Q: Which surface of the target, the CRISPR associated protein Cas2, does this 92-residue minibinder cover?

Target: MRNYLISYDLYKAGQNYDGLISYIKSHQVWAAIHKSVWYIKSNKSAEQIRNELLIYLDKNDSVFVTDMNSAAWNNLTEGNGEYIRQNWMR

Starting design: SEEEKEAKIEAALAKITEALARLLADKKRIKAQGDSEENRERIRRIHSLIAELFKIENQLEDDEVTEEEVDALIEALKELIRAVAAEIKANQ

Predicted starting complex, target first:
Amino acid sequence: MRNYLISYDLYKAGQNYDGLISYIKSHQVWAAIHKSVWYIKSNKSAEQIRNELLIYLDKNDSVFVTDMNSAAWNNLTEGNGEYIRQNWMR
Amino acid sequence: SEEEKEAKIEAALAKITEALARLLADKKRIKAQGDSEENRERIRRIHSLIAELFKIENQLEDDEVTEEEVDALIEALKELIRAVAAEIKANQ
């Protein structure tokens, strides 16, 4: 599975926010990086992940999805950094 | 057999695709009715069901999924599809 970063910018906190978070958490491996930035592992392409995210987004919202060959961080909260490290090579 | 496992996965993925299409069509219909608290709750339930469908899909597409796991996922999918149908009916 590939390591992905998902970043979004929601124009309004809307009716879709809980669904968006549930979708991200539907992946076998996920972690929070920042408020609107998440880590997942997936066998899907970046385009497919973007298309699935769009289900939960309104026309004014933005999203960016990229796989990652290398990542580094400082002080991710709630053990998210250690979780990413443990799962990176899965 | 591996061929039997792959056939089960392919059939289950097709059913997931169909269920997703039904939920998205229902969401579109509900949005056209206008914004209300009742319609916001319907959309929240639809989004939850979509996330559950993606969860099963992601597990079925795991490179290391076993035939026993596939069989369990298919049973979960059957229950989820019944929940999808019930939600859509309740929203009509």
């Amino acid at each position: 599975m590939r390591n992905y970063l998902i970043s979004y910018d929601l124009y309004k906190a809307g009716q879709n926010y809980d669904g968006l978070i549930s979708y991200i958490k539907s992946h076998q491996v996920w972690a929070a990086i920042h408020k609107s930035v998440w880590y997942i592992k997936s066998n899907k392409s970046a385009e497919q992940i973007r298309n699935e995210l769009l289900i939960y987004l309104d026309k004014n919202d933005s999203v960016f999805v990229t796989d990652m060959n290398s990542a580094a961080w400082n002080n991710l909260t709630e053990g998210n950094g250690e979780y990413i490290r443990q799962n990176w090579m899965r | 057999s591996e061929e039997e496992k792959e056939a089960k996965i392919e059939a289950a993925l097709a059913k997931i695709t169909e269920a997703l299409a039904r939920l998205l069509a229902d969401k579109k219909r509900i949005k056209a009715q206008g914004d209300s608290e009742e319609n916001r709750e319907r959309i929240r339930r639809i989004h939850s069901l979509i996330a559950e469908l993606f969860k099963i899909e992601n597990q079925l597409e795991d490179d290391e999924v076993t035939e026993e796991e596939v069989d369990a996922l298919i049973e979960a999918l059957k229950e989820l599809i019944r929940a999808v149908a019930a939600e859509i009916k309740a929203n009509q």

A: It covers a helical face that includes target S22, Y23, S26, I55 and Y56, plus loop residues Q28, N43 and K44, mainly using its second helix. Structures and outcomes alike are computed: a prediction, not an assay, decides each verdict.

Q: Binder N58 in helix 2 hydrogen-bonds to the backbone of target S26. Does N58->D improve or worsen binding?

A: It worsens predicted binding, and no reliable bound arrangement emerges. Aspartate probably cannot replace the amide as a donor to the backbone.

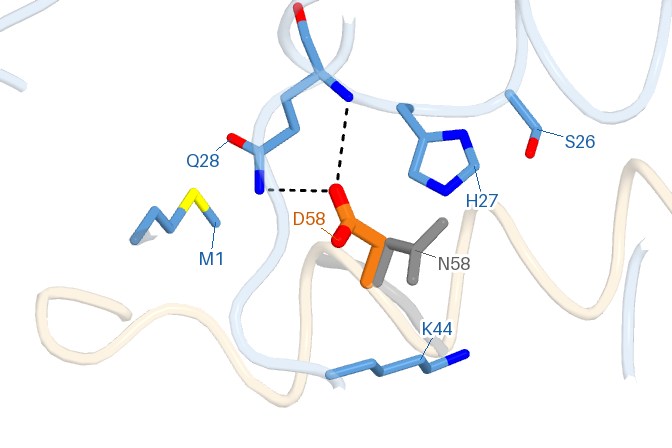
N58->D near target M1, S26, H27, Q28 and K44, with the old side chain gray, the new one orange and target residues blue. In every panel, a dashed line is a polar contact in that particular model; the text counts only contacts that most of the models share.

Q: Binder A51 in helix 2 rests against target S22. Is the A51->Q candidate tighter or looser than the working design?

A: Far looser, by prediction, with no dependable placement on the target. Glutamine may be too long for this space.

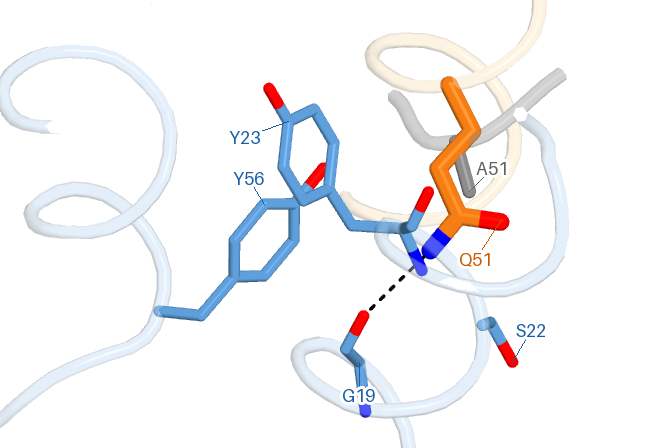
A51->Q near target G19, S22, Y23 and Y56.

Q: Binder K28 in helix 1 has no lasting target contact. Does K28->D leave binding better or worse?

A: Neither; predicted binding is about equal. Aspartate makes no lasting contact either, which likely explains why reversing the charge matters little. K28 stays.

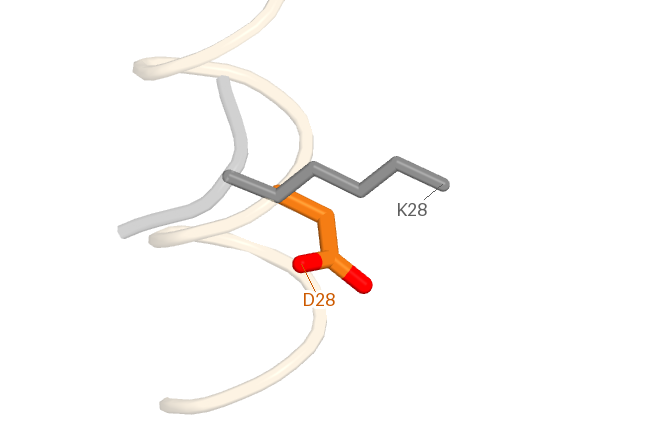
K28->D, with no target residue close enough to draw.

Q: Binder E57 in helix 2 forms a salt bridge with target K44 but lies near the like-charged target E52. Does E57->A improve binding, or is it a liability?

A: It's a predicted liability. Alanine keeps no regular contact, so losing the link to K44 apparently outweighs any relief from repulsion.

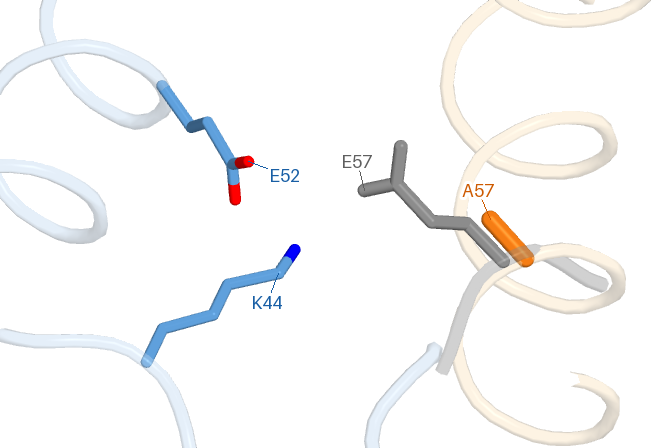
E57->A near target K44 and E52.

Q: Back at binder N58, bonded to the target's S26 backbone, what does N58->S do to the interaction?

A: It loosens the modelled interaction. Serine makes backbone-mediated hydrogen bonds with target Q28 instead, and binder Q59 loses its packing there. The shorter side chain seems a poor substitute for the amide.

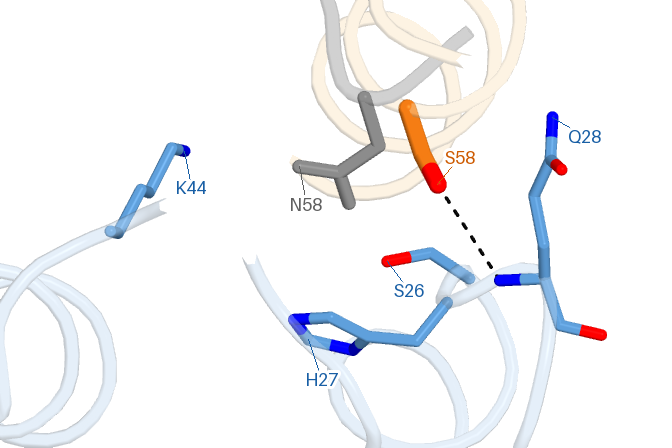
N58->S near target S26, H27, Q28 and K44.

Q: Binder F54 in helix 2 nestles against target Y23, E52 and I55. Does F54->N improve on the working design?

A: No, predicted binding declines sharply, leaving no trustworthy arrangement. A small polar amide probably cannot replace the ring's broad nonpolar contact.

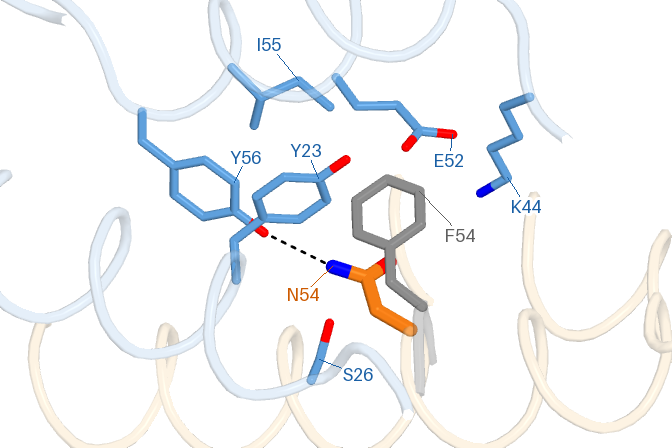
F54->N near target Y23, S26, K44, E52, I55 and Y56.

Q: Binder H47 in helix 2 lies against target N16 and Y56. Does H47->E improve or worsen binding?

A: It greatly worsens computed binding, and the binder's placement becomes uncertain. A ring plausibly suits the neighbouring tyrosine better than a flexible, negatively charged side chain.

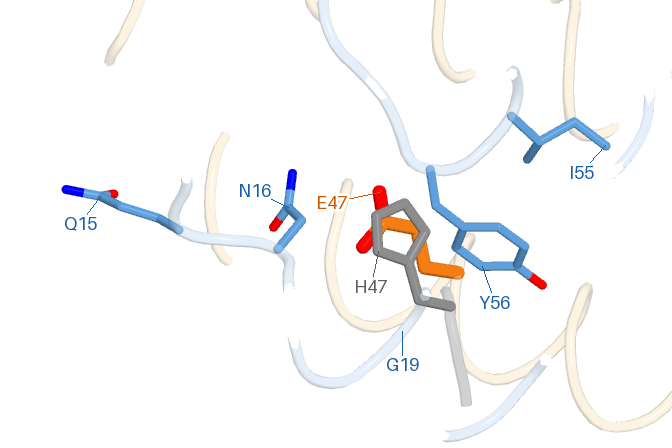
H47->E near target Q15, N16, G19, I55 and Y56.

Q: Binder E61 in helix 2 hydrogen-bonds through its backbone to target N43. Is the E61->M candidate tighter or looser?

A: Tighter, by prediction, and it becomes the working design. The backbone bond persists, while both M61 and binder E57 now pack against target K44. Methionine likely suits the hydrocarbon stem of that lysine.

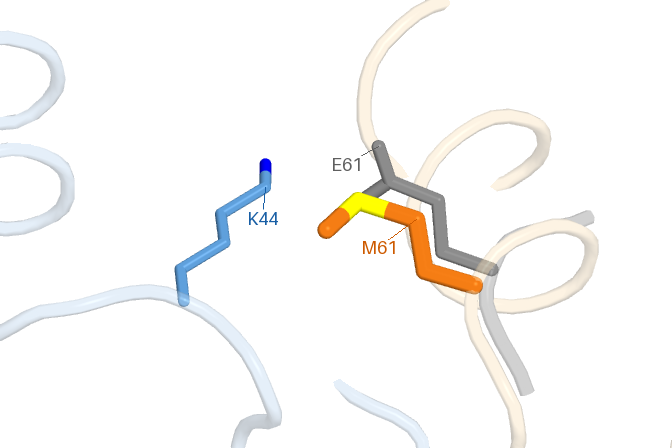
E61->M near target K44.

Q: Binder D63, in a loop, just grazes target M1 and N43. Does D63->E leave binding better or worse?

A: Worse, as modelled. Glutamate holds no steady contact, and binder E57 loses its packing against target K44. With charge unchanged, the extra length may be responsible.

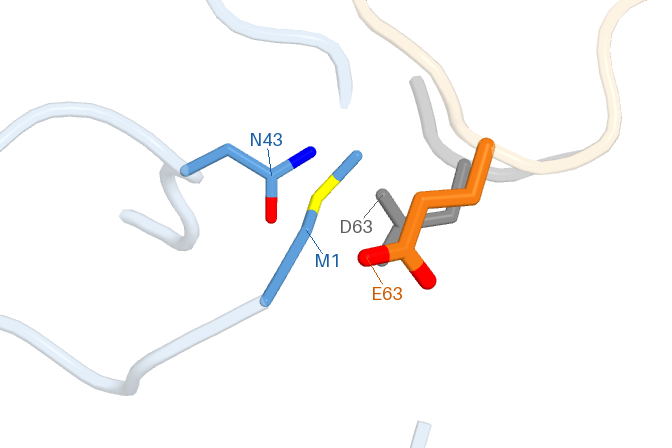
D63->E near target M1 and N43.

Q: With M61 in place, binder F54 still meets target Y23, E52 and I55. Is F54->N an improvement or a liability here?

A: A severe predicted liability, again without a reliable bound arrangement. The added methionine packing apparently cannot compensate for losing the ring.

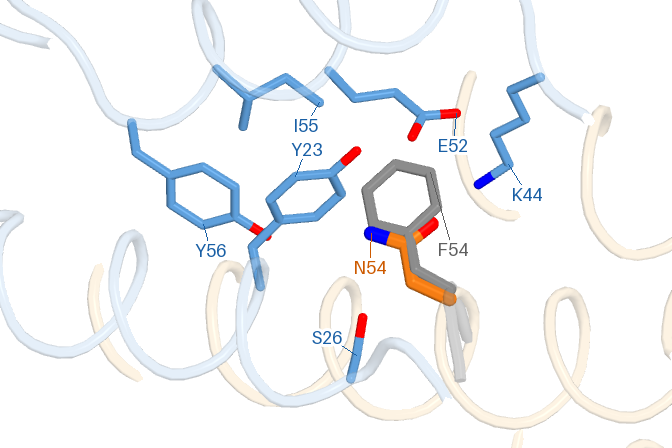
F54->N among target Y23, S26, K44, E52, I55 and Y56.

Q: What does D63->L do, replacing the binder aspartate that skims target M1 and N43?

A: It loosens the predicted interaction. Leucine only brushes N43. Both replacements here suggest a preference for a short polar residue, though such faint contacts don't establish why.

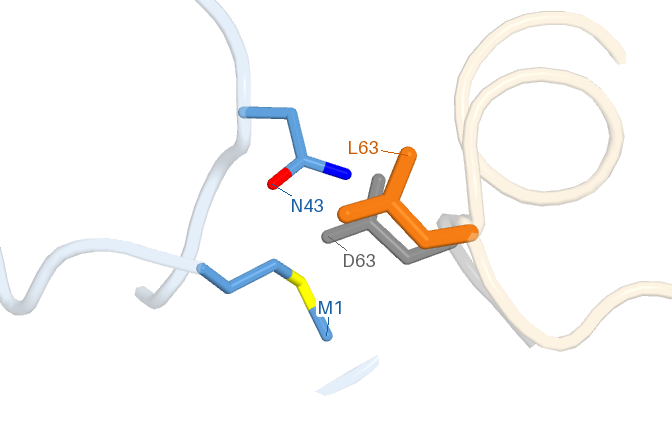
D63->L near target M1 and N43.

Q: Binder Q59 in helix 2 leans on target Q28. Does Q59->A improve on the working design?

A: Yes, predicted binding improves, and the replacement is kept. Alanine hardly reaches Q28, but binder N58 gains a hydrogen bond to target S26 and packing against H27. Binder D62 trades packing against target Q28 for a salt bridge with R90. The smaller side chain may let its neighbours settle closer.

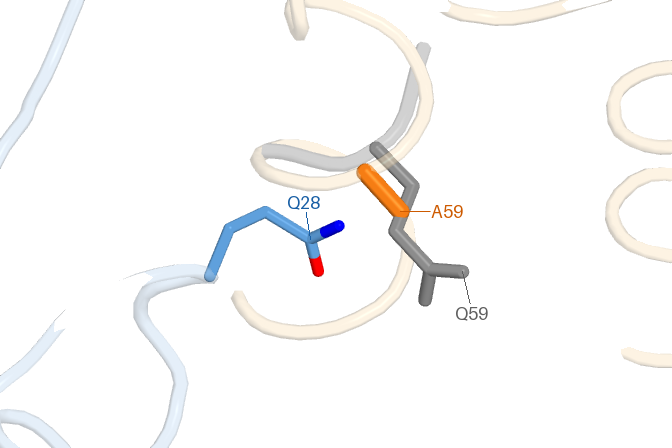
Q59->A near target Q28.

Q: Binder A51 still sits against target S22. Does A51->T improve or worsen binding?

A: It improves modelled binding and joins the working design. Threonine retains the S22 contact and hydrogen-bonds to target Y56. Binder D62 regains packing against target Q28 and binder E64 forms a salt bridge with target R90, while binder H47 loses its packing against target N16. Threonine probably offers a hydroxyl while staying compact enough to fit, unlike glutamine.

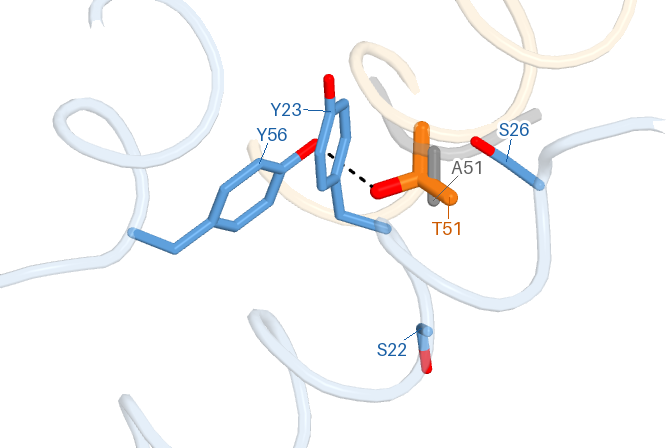
A51->T near target S22, Y23, S26 and Y56.

Q: Binder I50 in helix 2 touches target I55. Is the I50->V candidate tighter or looser?

A: Neither; expected affinity roughly matches the working design, so I50 stays. Valine still touches I55, whose backbone gains a hydrogen bond from binder H47. However, binder T51 loses its contact with target S22, and binder N58 its hydrogen bonds to target S26. These shifts may offset one another.

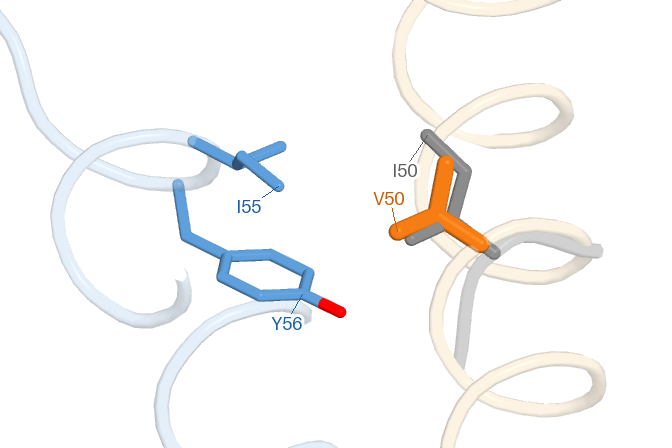
I50->V near target I55 and Y56.

Q: Binder E57 now has both packing and a salt bridge with target K44, and remains near target E52. Does E57->Q leave binding better or worse?

A: Neither; computed binding looks about equal, and E57 is retained. Glutamine hydrogen-bonds to K44. Taken with the alanine result, this suggests that a polar link to the lysine matters more than the charge itself.

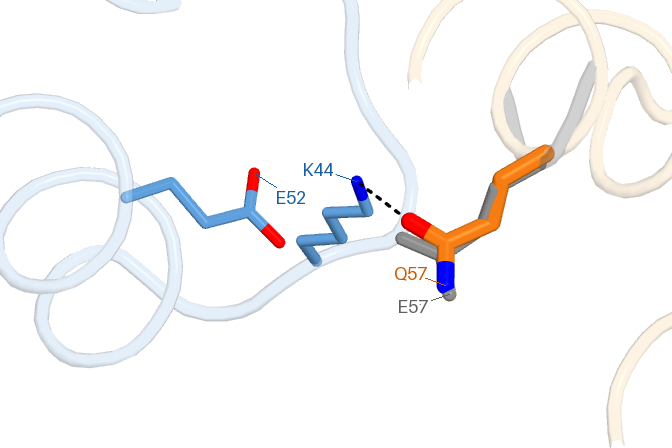
E57->Q near target K44 and E52.

Q: Does F54->V improve binding or prove a liability, where the binder's ring meets target Y23, E52 and I55?

A: It's a major predicted liability, with no dependable placement. Valine is nonpolar but much smaller, so hydrophobicity alone seems insufficient here.

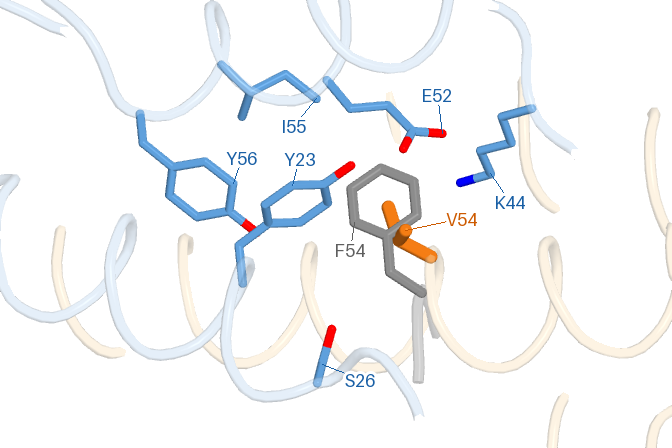
F54->V near target Y23, S26, K44, E52, I55 and Y56.

Q: Which design is best overall?

A: The one carrying E61->M + Q59->A + A51->T. It is predicted to bind far better than the start, with a confidently modelled interface.

Final design: SEEEKEAKIEAALAKITEALARLLADKKRIKAQGDSEENRERIRRIHSLITELFKIENALMDDEVTEEEVDALIEALKELIRAVAAEIKANQ

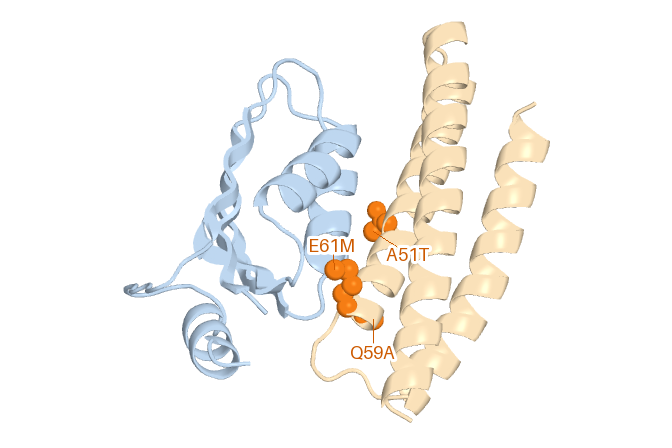
The whole final complex, with the target pale blue, the binder pale orange and the side chains changed by E61->M + Q59->A + A51->T as orange spheres.

Q: What does this target want from a binder?

A: The predictions favor a helix anchored by rings: binder F54 against target Y23, E52 and I55, and binder H47 against target Y56. Between them, they favor a compact hydrogen-bonding threonine at 51. Further along, they prefer asparagine at 58 for target S26 and a small alanine at 59. Target K44 is best served by glutamate or glutamine at binder position 57 and methionine at 61. In the binder's loop, D62 and E64 pair with target R90, while the short D63 ends up hydrogen-bonded to target N43 and the M1 backbone.

The predictions argue against small side chains at 54, glutamate at 47 and glutamine at 51 most strongly. They also disfavor alanine at 57, aspartate or serine at 58, and glutamate or leucine at 63.